Biochemist: The site on this target, a coil containing protein from an unclassified Caudoviricetes virus, consists mostly of strands where small hydrophobic side chains lie among charged ones. How does a nanobody cover the greasy patches without leaving polar groups stranded?

Target sequence: MPGSLVEFAVNGRSFKCAADADGNTMLGGKSNEFSANGDGISGRLIQTVTGWKFSGVNFAIDDDNDDQEFLQNIADGGRFVPMKAVYSDGTVRAGQGNITGDIEVSSMNGTAPLTLEGPGKFQKQ

Starting nanobody: QLQLVESGGGLVQAGGSMRLSCAASRNISNYIVGWHRQAPGKQRELVAKIGNVLTYYADSVKGRFTISRDNTKNTVYLQMNSLKVEDTAVYYCAADYLGPTDIYWGQGTQVTVSS

Structural biologist: We can compare variants, each built on the best design so far. Nothing here is measured: all structures and effects on binding are computed. Numbering runs sequentially along each chain, without an antibody scheme.

Biochemist: Would ordering N52V with Y56L give me a better binder than the start?

Structural biologist: No, a worse one is predicted. In the binder's CDR2, Asn52 rests against target Ser14, and Tyr56 against target Asp89 and Gly90. The variant has no reliable pose, and I can't separate the two swaps.

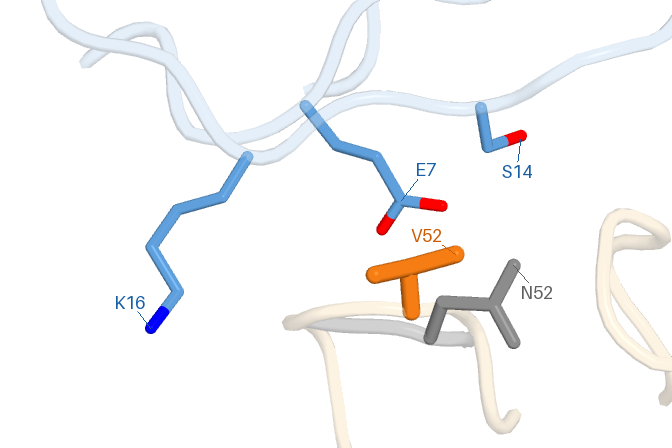
N52V near target Glu7, Ser14 and Lys16, with the old side chain gray, the new one orange and target residues blue. Throughout, dashed lines are the polar contacts of just the one model drawn; the text counts only contacts that most of the models share.

Biochemist: Does the L98N variant bind more tightly?

Structural biologist: Less tightly, the model says. Leu98 in CDR3 touches target Ala9. Asparagine's placement is uncertain, but a polar amide is plausibly a poor partner for that methyl group.

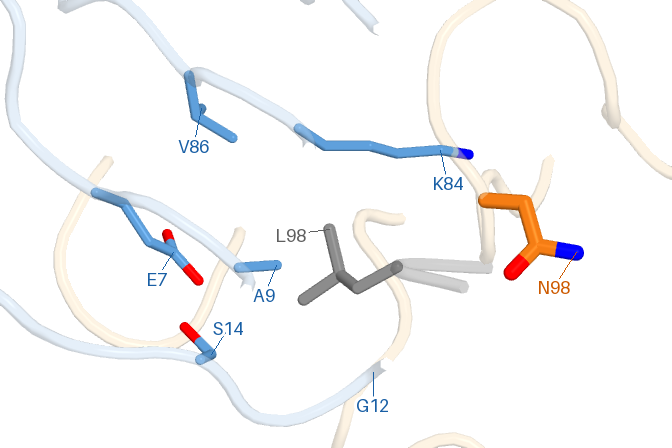
L98N overlaid on the earlier pose, near target Ala9, Gly12 and Val86.

Biochemist: How does I32N change affinity?

Structural biologist: It probably lowers it, by the prediction. Ile32 in CDR1 lies against target Val86. No dependable pose emerges, though I suspect the amide sacrifices that hydrophobic contact.

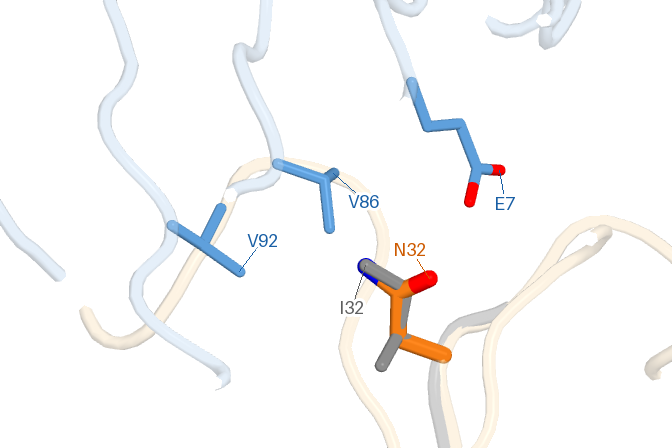
I32N overlaid on the earlier pose, near target Glu7, Val86 and Val92.

Biochemist: Is N52E with D96R an upgrade?

Structural biologist: It's a predicted downgrade. Asp96 in CDR3 forms a salt bridge with target Lys84, so arginine could turn attraction into repulsion. But the new geometry is unresolved, and disturbing binder Asn52 beside target Ser14 may also matter.

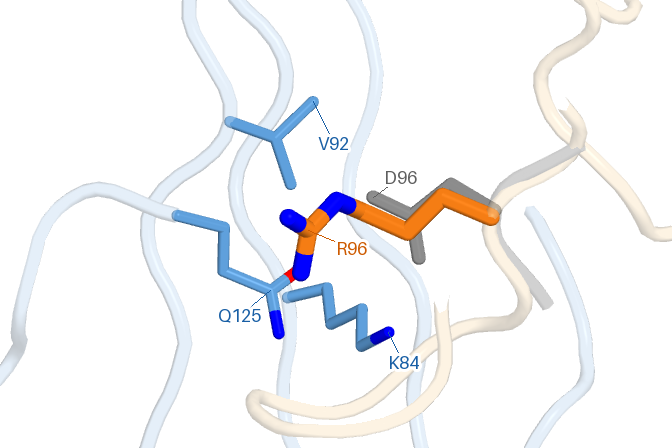
D96R overlaid on the earlier pose, near target Lys84, Val92 and Gln125.

Biochemist: Would L98I leave it binding any differently?

Structural biologist: Yes, more weakly in the model. Isoleucine is hydrophobic too, but branches closer to the backbone. That suggests shape matters beside target Ala9, although I have no trustworthy pose to show how.

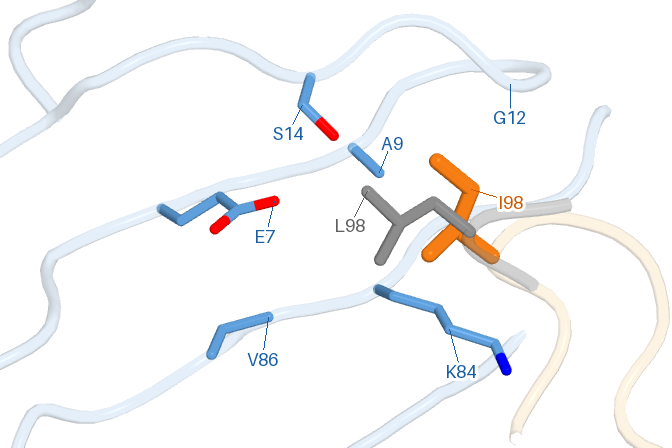
L98I with target Ala9, Gly12 and Val86.

Biochemist: Would G51I give me a better binder?

Structural biologist: No, expect a worse one. Gly51 in CDR2 just grazes target Glu7. A bulky hydrocarbon might crowd that carboxylate without offering a hydrogen bond, but its position is uncertain.

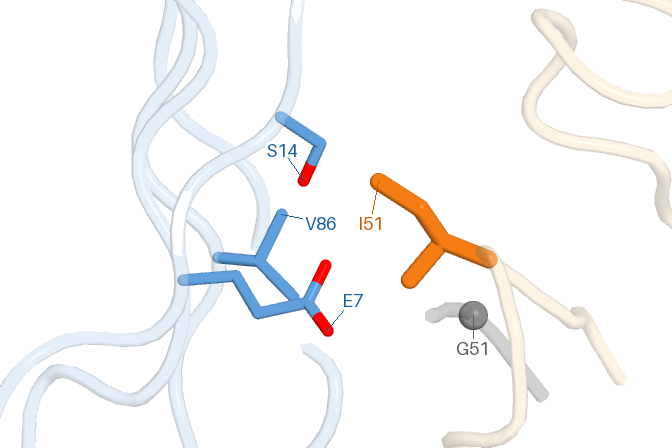
G51I with target Glu7, Ser14 and Val86.

Biochemist: And does G51E bind more tightly than the start?

Structural biologist: No, it's predicted to bind less tightly. Without a firm pose, I can only infer that added bulk and negative charge are unwelcome beside target Glu7.

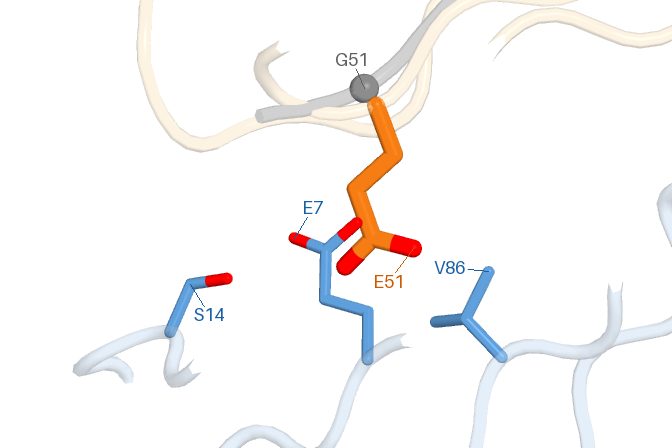
G51E overlaid on the earlier pose, near target Glu7, Ser14 and Val86.

Biochemist: What does L54Y do to affinity?

Structural biologist: The computed affinity falls. Leu54 in CDR2 nestles against target Val86 and Ser88. Tyrosine can't be placed with confidence; its long, flat side chain may fit that patch poorly.

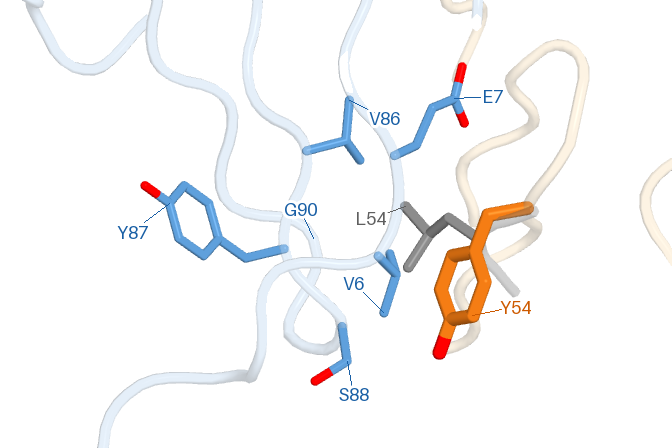
L54Y with target Val6, Val86 and Ser88.

Biochemist: Is I32V plus L98V an upgrade?

Structural biologist: No, a modelled downgrade, with no settled pose. Shorter side chains could loosen the contacts with target Val86 and Ala9, respectively, but either swap might be responsible. The start remains the best design so far.

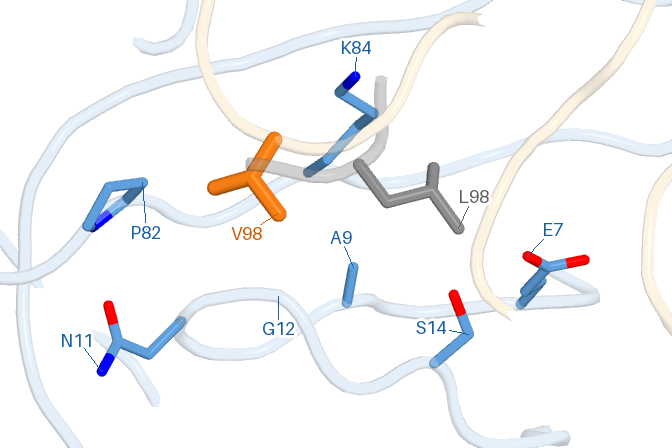
L98V with target Ala9, Asn11 and Gly12.

Biochemist: Would V53F make any difference to binding?

Structural biologist: Yes, it's predicted to bind far more strongly. Val53 in CDR2 touches target Val6, Glu7 and Lys16. Phenylalanine keeps the backbone hydrogen bond to Glu7 and gives up Val6, spreading across target Glu7, Ser14, Phe15 and Lys16. The broad ring probably covers these strands better, since even charged side chains offer hydrocarbon stems to lie on. Binder Asp96 also gains a hydrogen bond to target Gln125. We carry V53F forward.

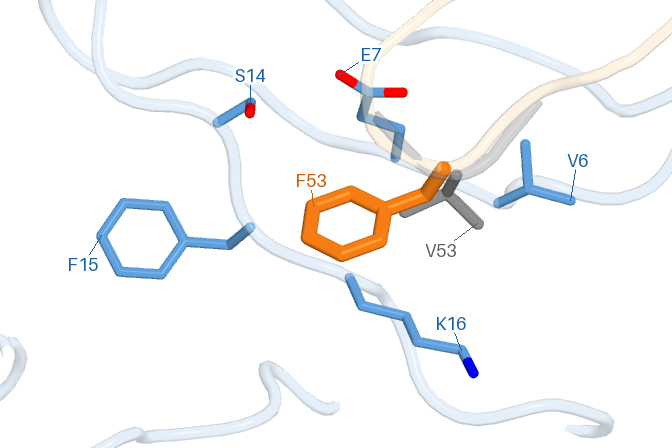
V53F with target Val6, Glu7, Ser14, Phe15 and Lys16.

Biochemist: Would ordering L98R with I103L improve on what I have now?

Structural biologist: No, the prediction is far worse. Binder residue 98 trades target Ala9 for Pro82, and residue 103 loses its faint touch on target Gln125. Binder Thr101 also leaves Gln125, while Asp96 settles against it. Losing leucine's fit would agree with the earlier swaps, but this pair doesn't isolate it.

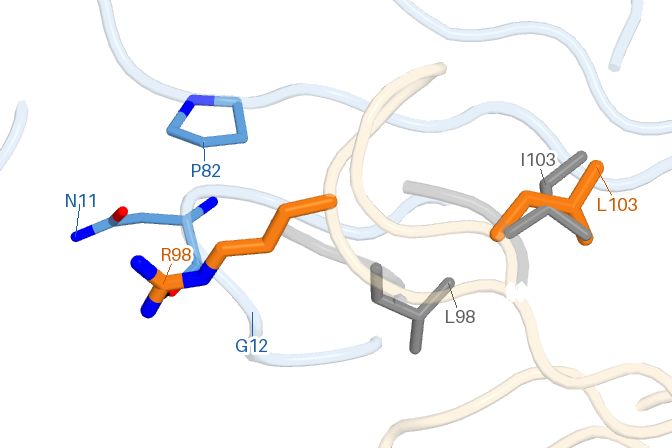
L98R and I103L near target Asn11, Gly12 and Pro82, with the old binder overlaid on the new pose.

Biochemist: Does the variant with I32F and N52T bind more tightly?

Structural biologist: Much less tightly, as modelled. Binder Phe32 keeps target Val86 and adds Glu7. Binder Asn52 hydrogen-bonds to target Ser14 in the best design so far, whereas threonine merely touches it. Binder Thr52 and Leu54 gain backbone hydrogen bonds to Glu7, but Leu54 loses target Val6, and Asp96 its bond to target Gln125. New contacts apparently needn't repay lost ones, and neither swap can be singled out.

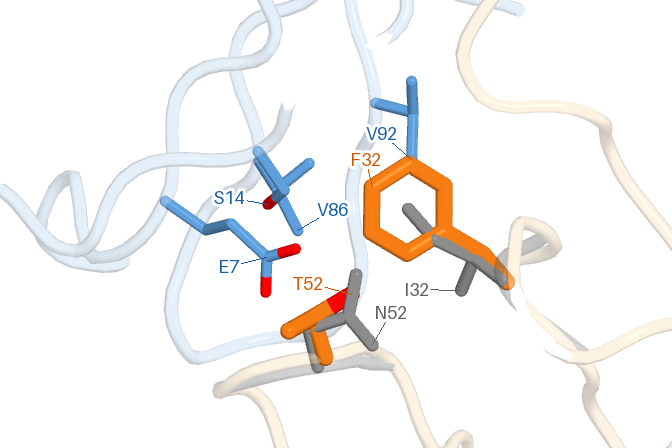
I32F and N52T with target Glu7, Ser14, Val86 and Val92.

Biochemist: How do P100S and T101S together change affinity?

Structural biologist: They probably raise it, according to the model. In CDR3, Pro100 leans on target Pro82; Ser100 instead makes a backbone hydrogen bond to target Lys84. Binder Thr101 sits against target Gln125, while Ser101 only brushes it and Lys84, and binder Asp96 loses its bond to Gln125. Removing proline frees a backbone NH and may let the loop meet the strand better, though the credit belongs to the pair. Both swaps stay.

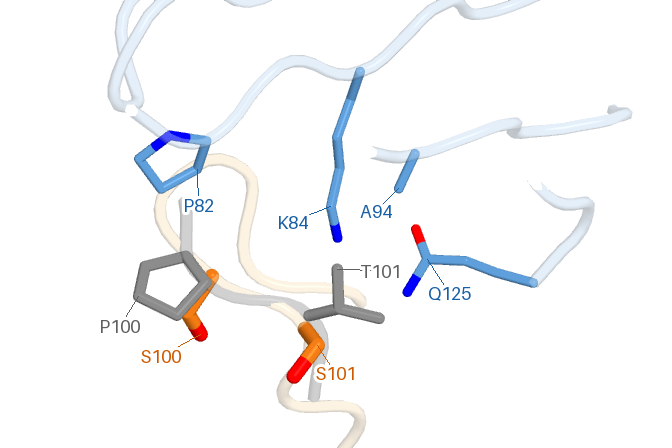
P100S and T101S with target Pro82, Lys84 and Gln125.

Biochemist: Is Y97A an upgrade?

Structural biologist: It's a sideways move for predicted binding. Either residue at this CDR3 position makes a backbone hydrogen bond to target Lys84, so the ring seems to add little. We keep Tyr97.

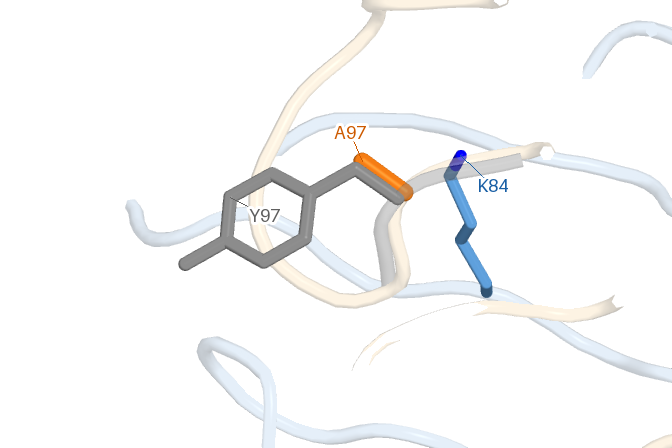
Y97A with target Lys84.

Biochemist: Would G51S bind any differently?

Structural biologist: Yes, more strongly, by the prediction. Where glycine hardly reaches target Glu7, serine hydrogen-bonds to it. A small hydroxyl donor plausibly suits a spot that isoleucine and glutamate don't. Elsewhere in the binder, Ile32 shifts from target Val86 to Val92, Asp96 regains its bond to target Gln125, and Asn52 loses a backbone hydrogen bond to Glu7. G51S joins the best design so far.

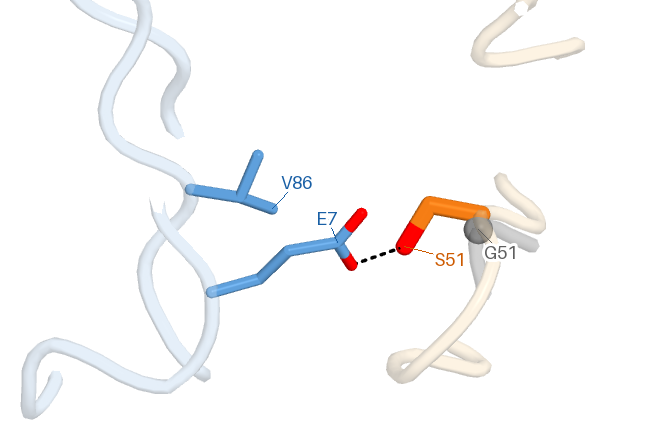
G51S with target Glu7 and Val86.

Biochemist: Would ordering S51Y then give me a better binder?

Structural biologist: No, a far worse one is expected, with no credible pose. Tyrosine also has a hydroxyl, but presumably holds it too far out, on too bulky a ring, to reproduce serine's bond to target Glu7.

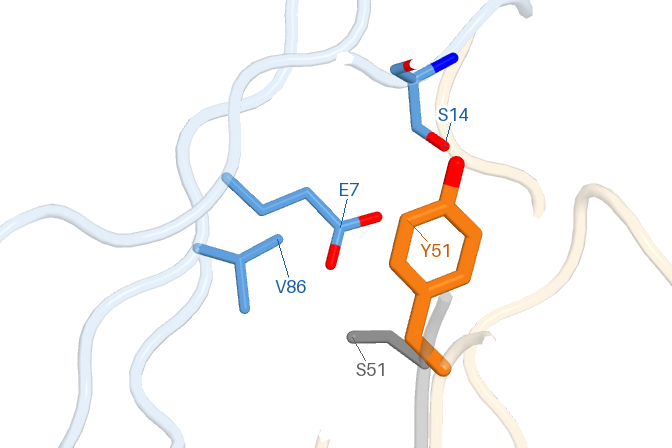
S51Y overlaid on the earlier pose, near target Glu7, Ser14 and Val86.

Biochemist: Does Y56F bind more tightly than the best design so far?

Structural biologist: About as tightly, in the model. Both rings lie against target Asp89 and Gly90, suggesting that the hydroxyl is dispensable. Tyr56 stays.

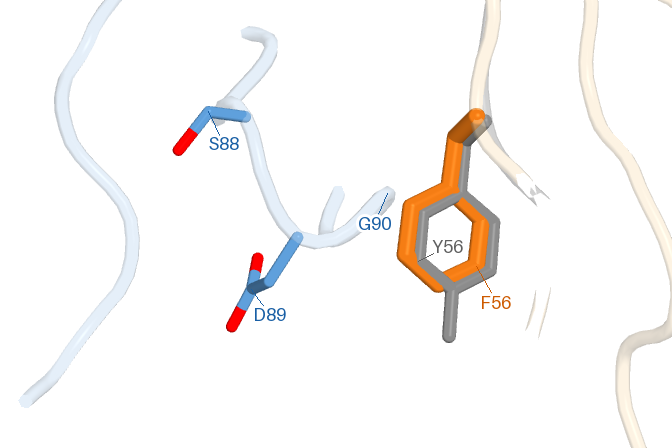
Y56F with target Ser88, Asp89 and Gly90.

Biochemist: How does F53Y affect affinity?

Structural biologist: It's predicted to leave it about unchanged. Tyrosine covers the same target residues, Glu7, Ser14, Phe15 and Lys16, and retains the backbone hydrogen bond. The ring appears to be what counts, and we keep Phe53.

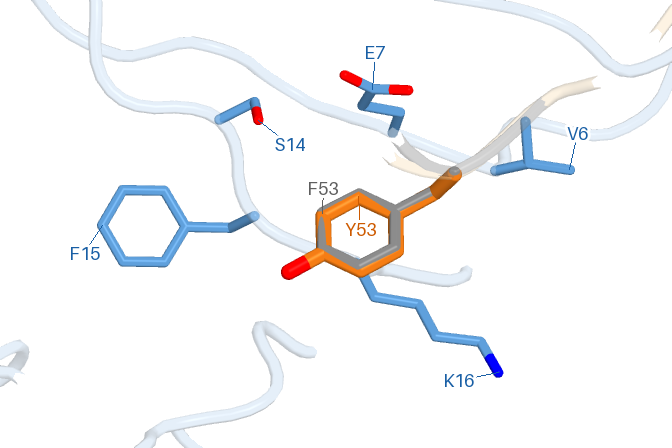
F53Y with target Glu7, Ser14, Phe15 and Lys16.

Biochemist: Is I32N with G99N an upgrade?

Structural biologist: No, a large predicted downgrade. Binder Ile32 contacts target Val92, while Gly99 in CDR3 skims target Asn11, Gly12 and Pro82. Neither asparagine can be placed reliably. I32N is unfavorable alone in the starting design, so it probably contributes; G99N's share is unknown.

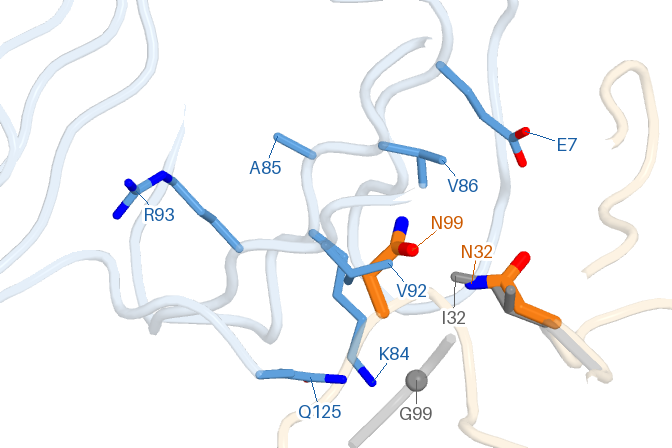
I32N and G99N overlaid on the earlier pose, near target Glu7, Lys84, Val86 and Val92.

Biochemist: Which design comes out best overall?

Structural biologist: The one carrying G51S, V53F, P100S and T101S. It has a confidently modelled interface and is predicted to bind far better than the start.

Its sequence: QLQLVESGGGLVQAGGSMRLSCAASRNISNYIVGWHRQAPGKQRELVAKISNFLTYYADSVKGRFTISRDNTKNTVYLQMNSLKVEDTAVYYCAADYLGSSDIYWGQGTQVTVSS

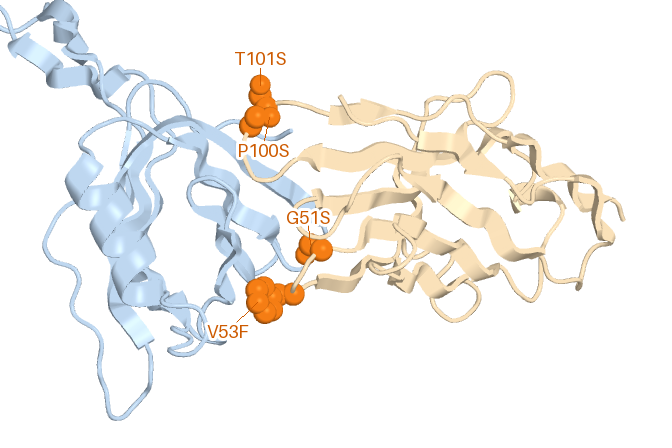
The whole final complex, with the target pale blue, the binder pale orange and side chains that differ from the start as orange spheres.

Biochemist: So what does this target want from a binder?

Structural biologist: In CDR2, the predictions favor an aromatic ring at 53, phenylalanine or tyrosine, across target Glu7 and Ser14 through Lys16, and a small hydrogen-bond donor, serine, at 51 beside Glu7. Either ring serves at binder position 56. They also favor aliphatic side chains on the small hydrophobic patches: binder Ile32 on target Val92, Leu54 on target Val6 and Val86, and Leu98 on target Ala9.

CDR3 holds target Lys84 through Asp96's salt bridge and backbone hydrogen bonds at 97 and 100. Position 97 tolerates alanine, and serines at 100 and 101 are favored as a pair. Binder Lys49 and Asn52 hydrogen-bond to the target's Gly90 backbone and Ser14, respectively, though no variant isolates their worth, or that of Asp96.

On the binder, the predictions argue against bulk or negative charge at 51, asparagine at 32 or 98, tyrosine at 54, and even a change of branching at 98.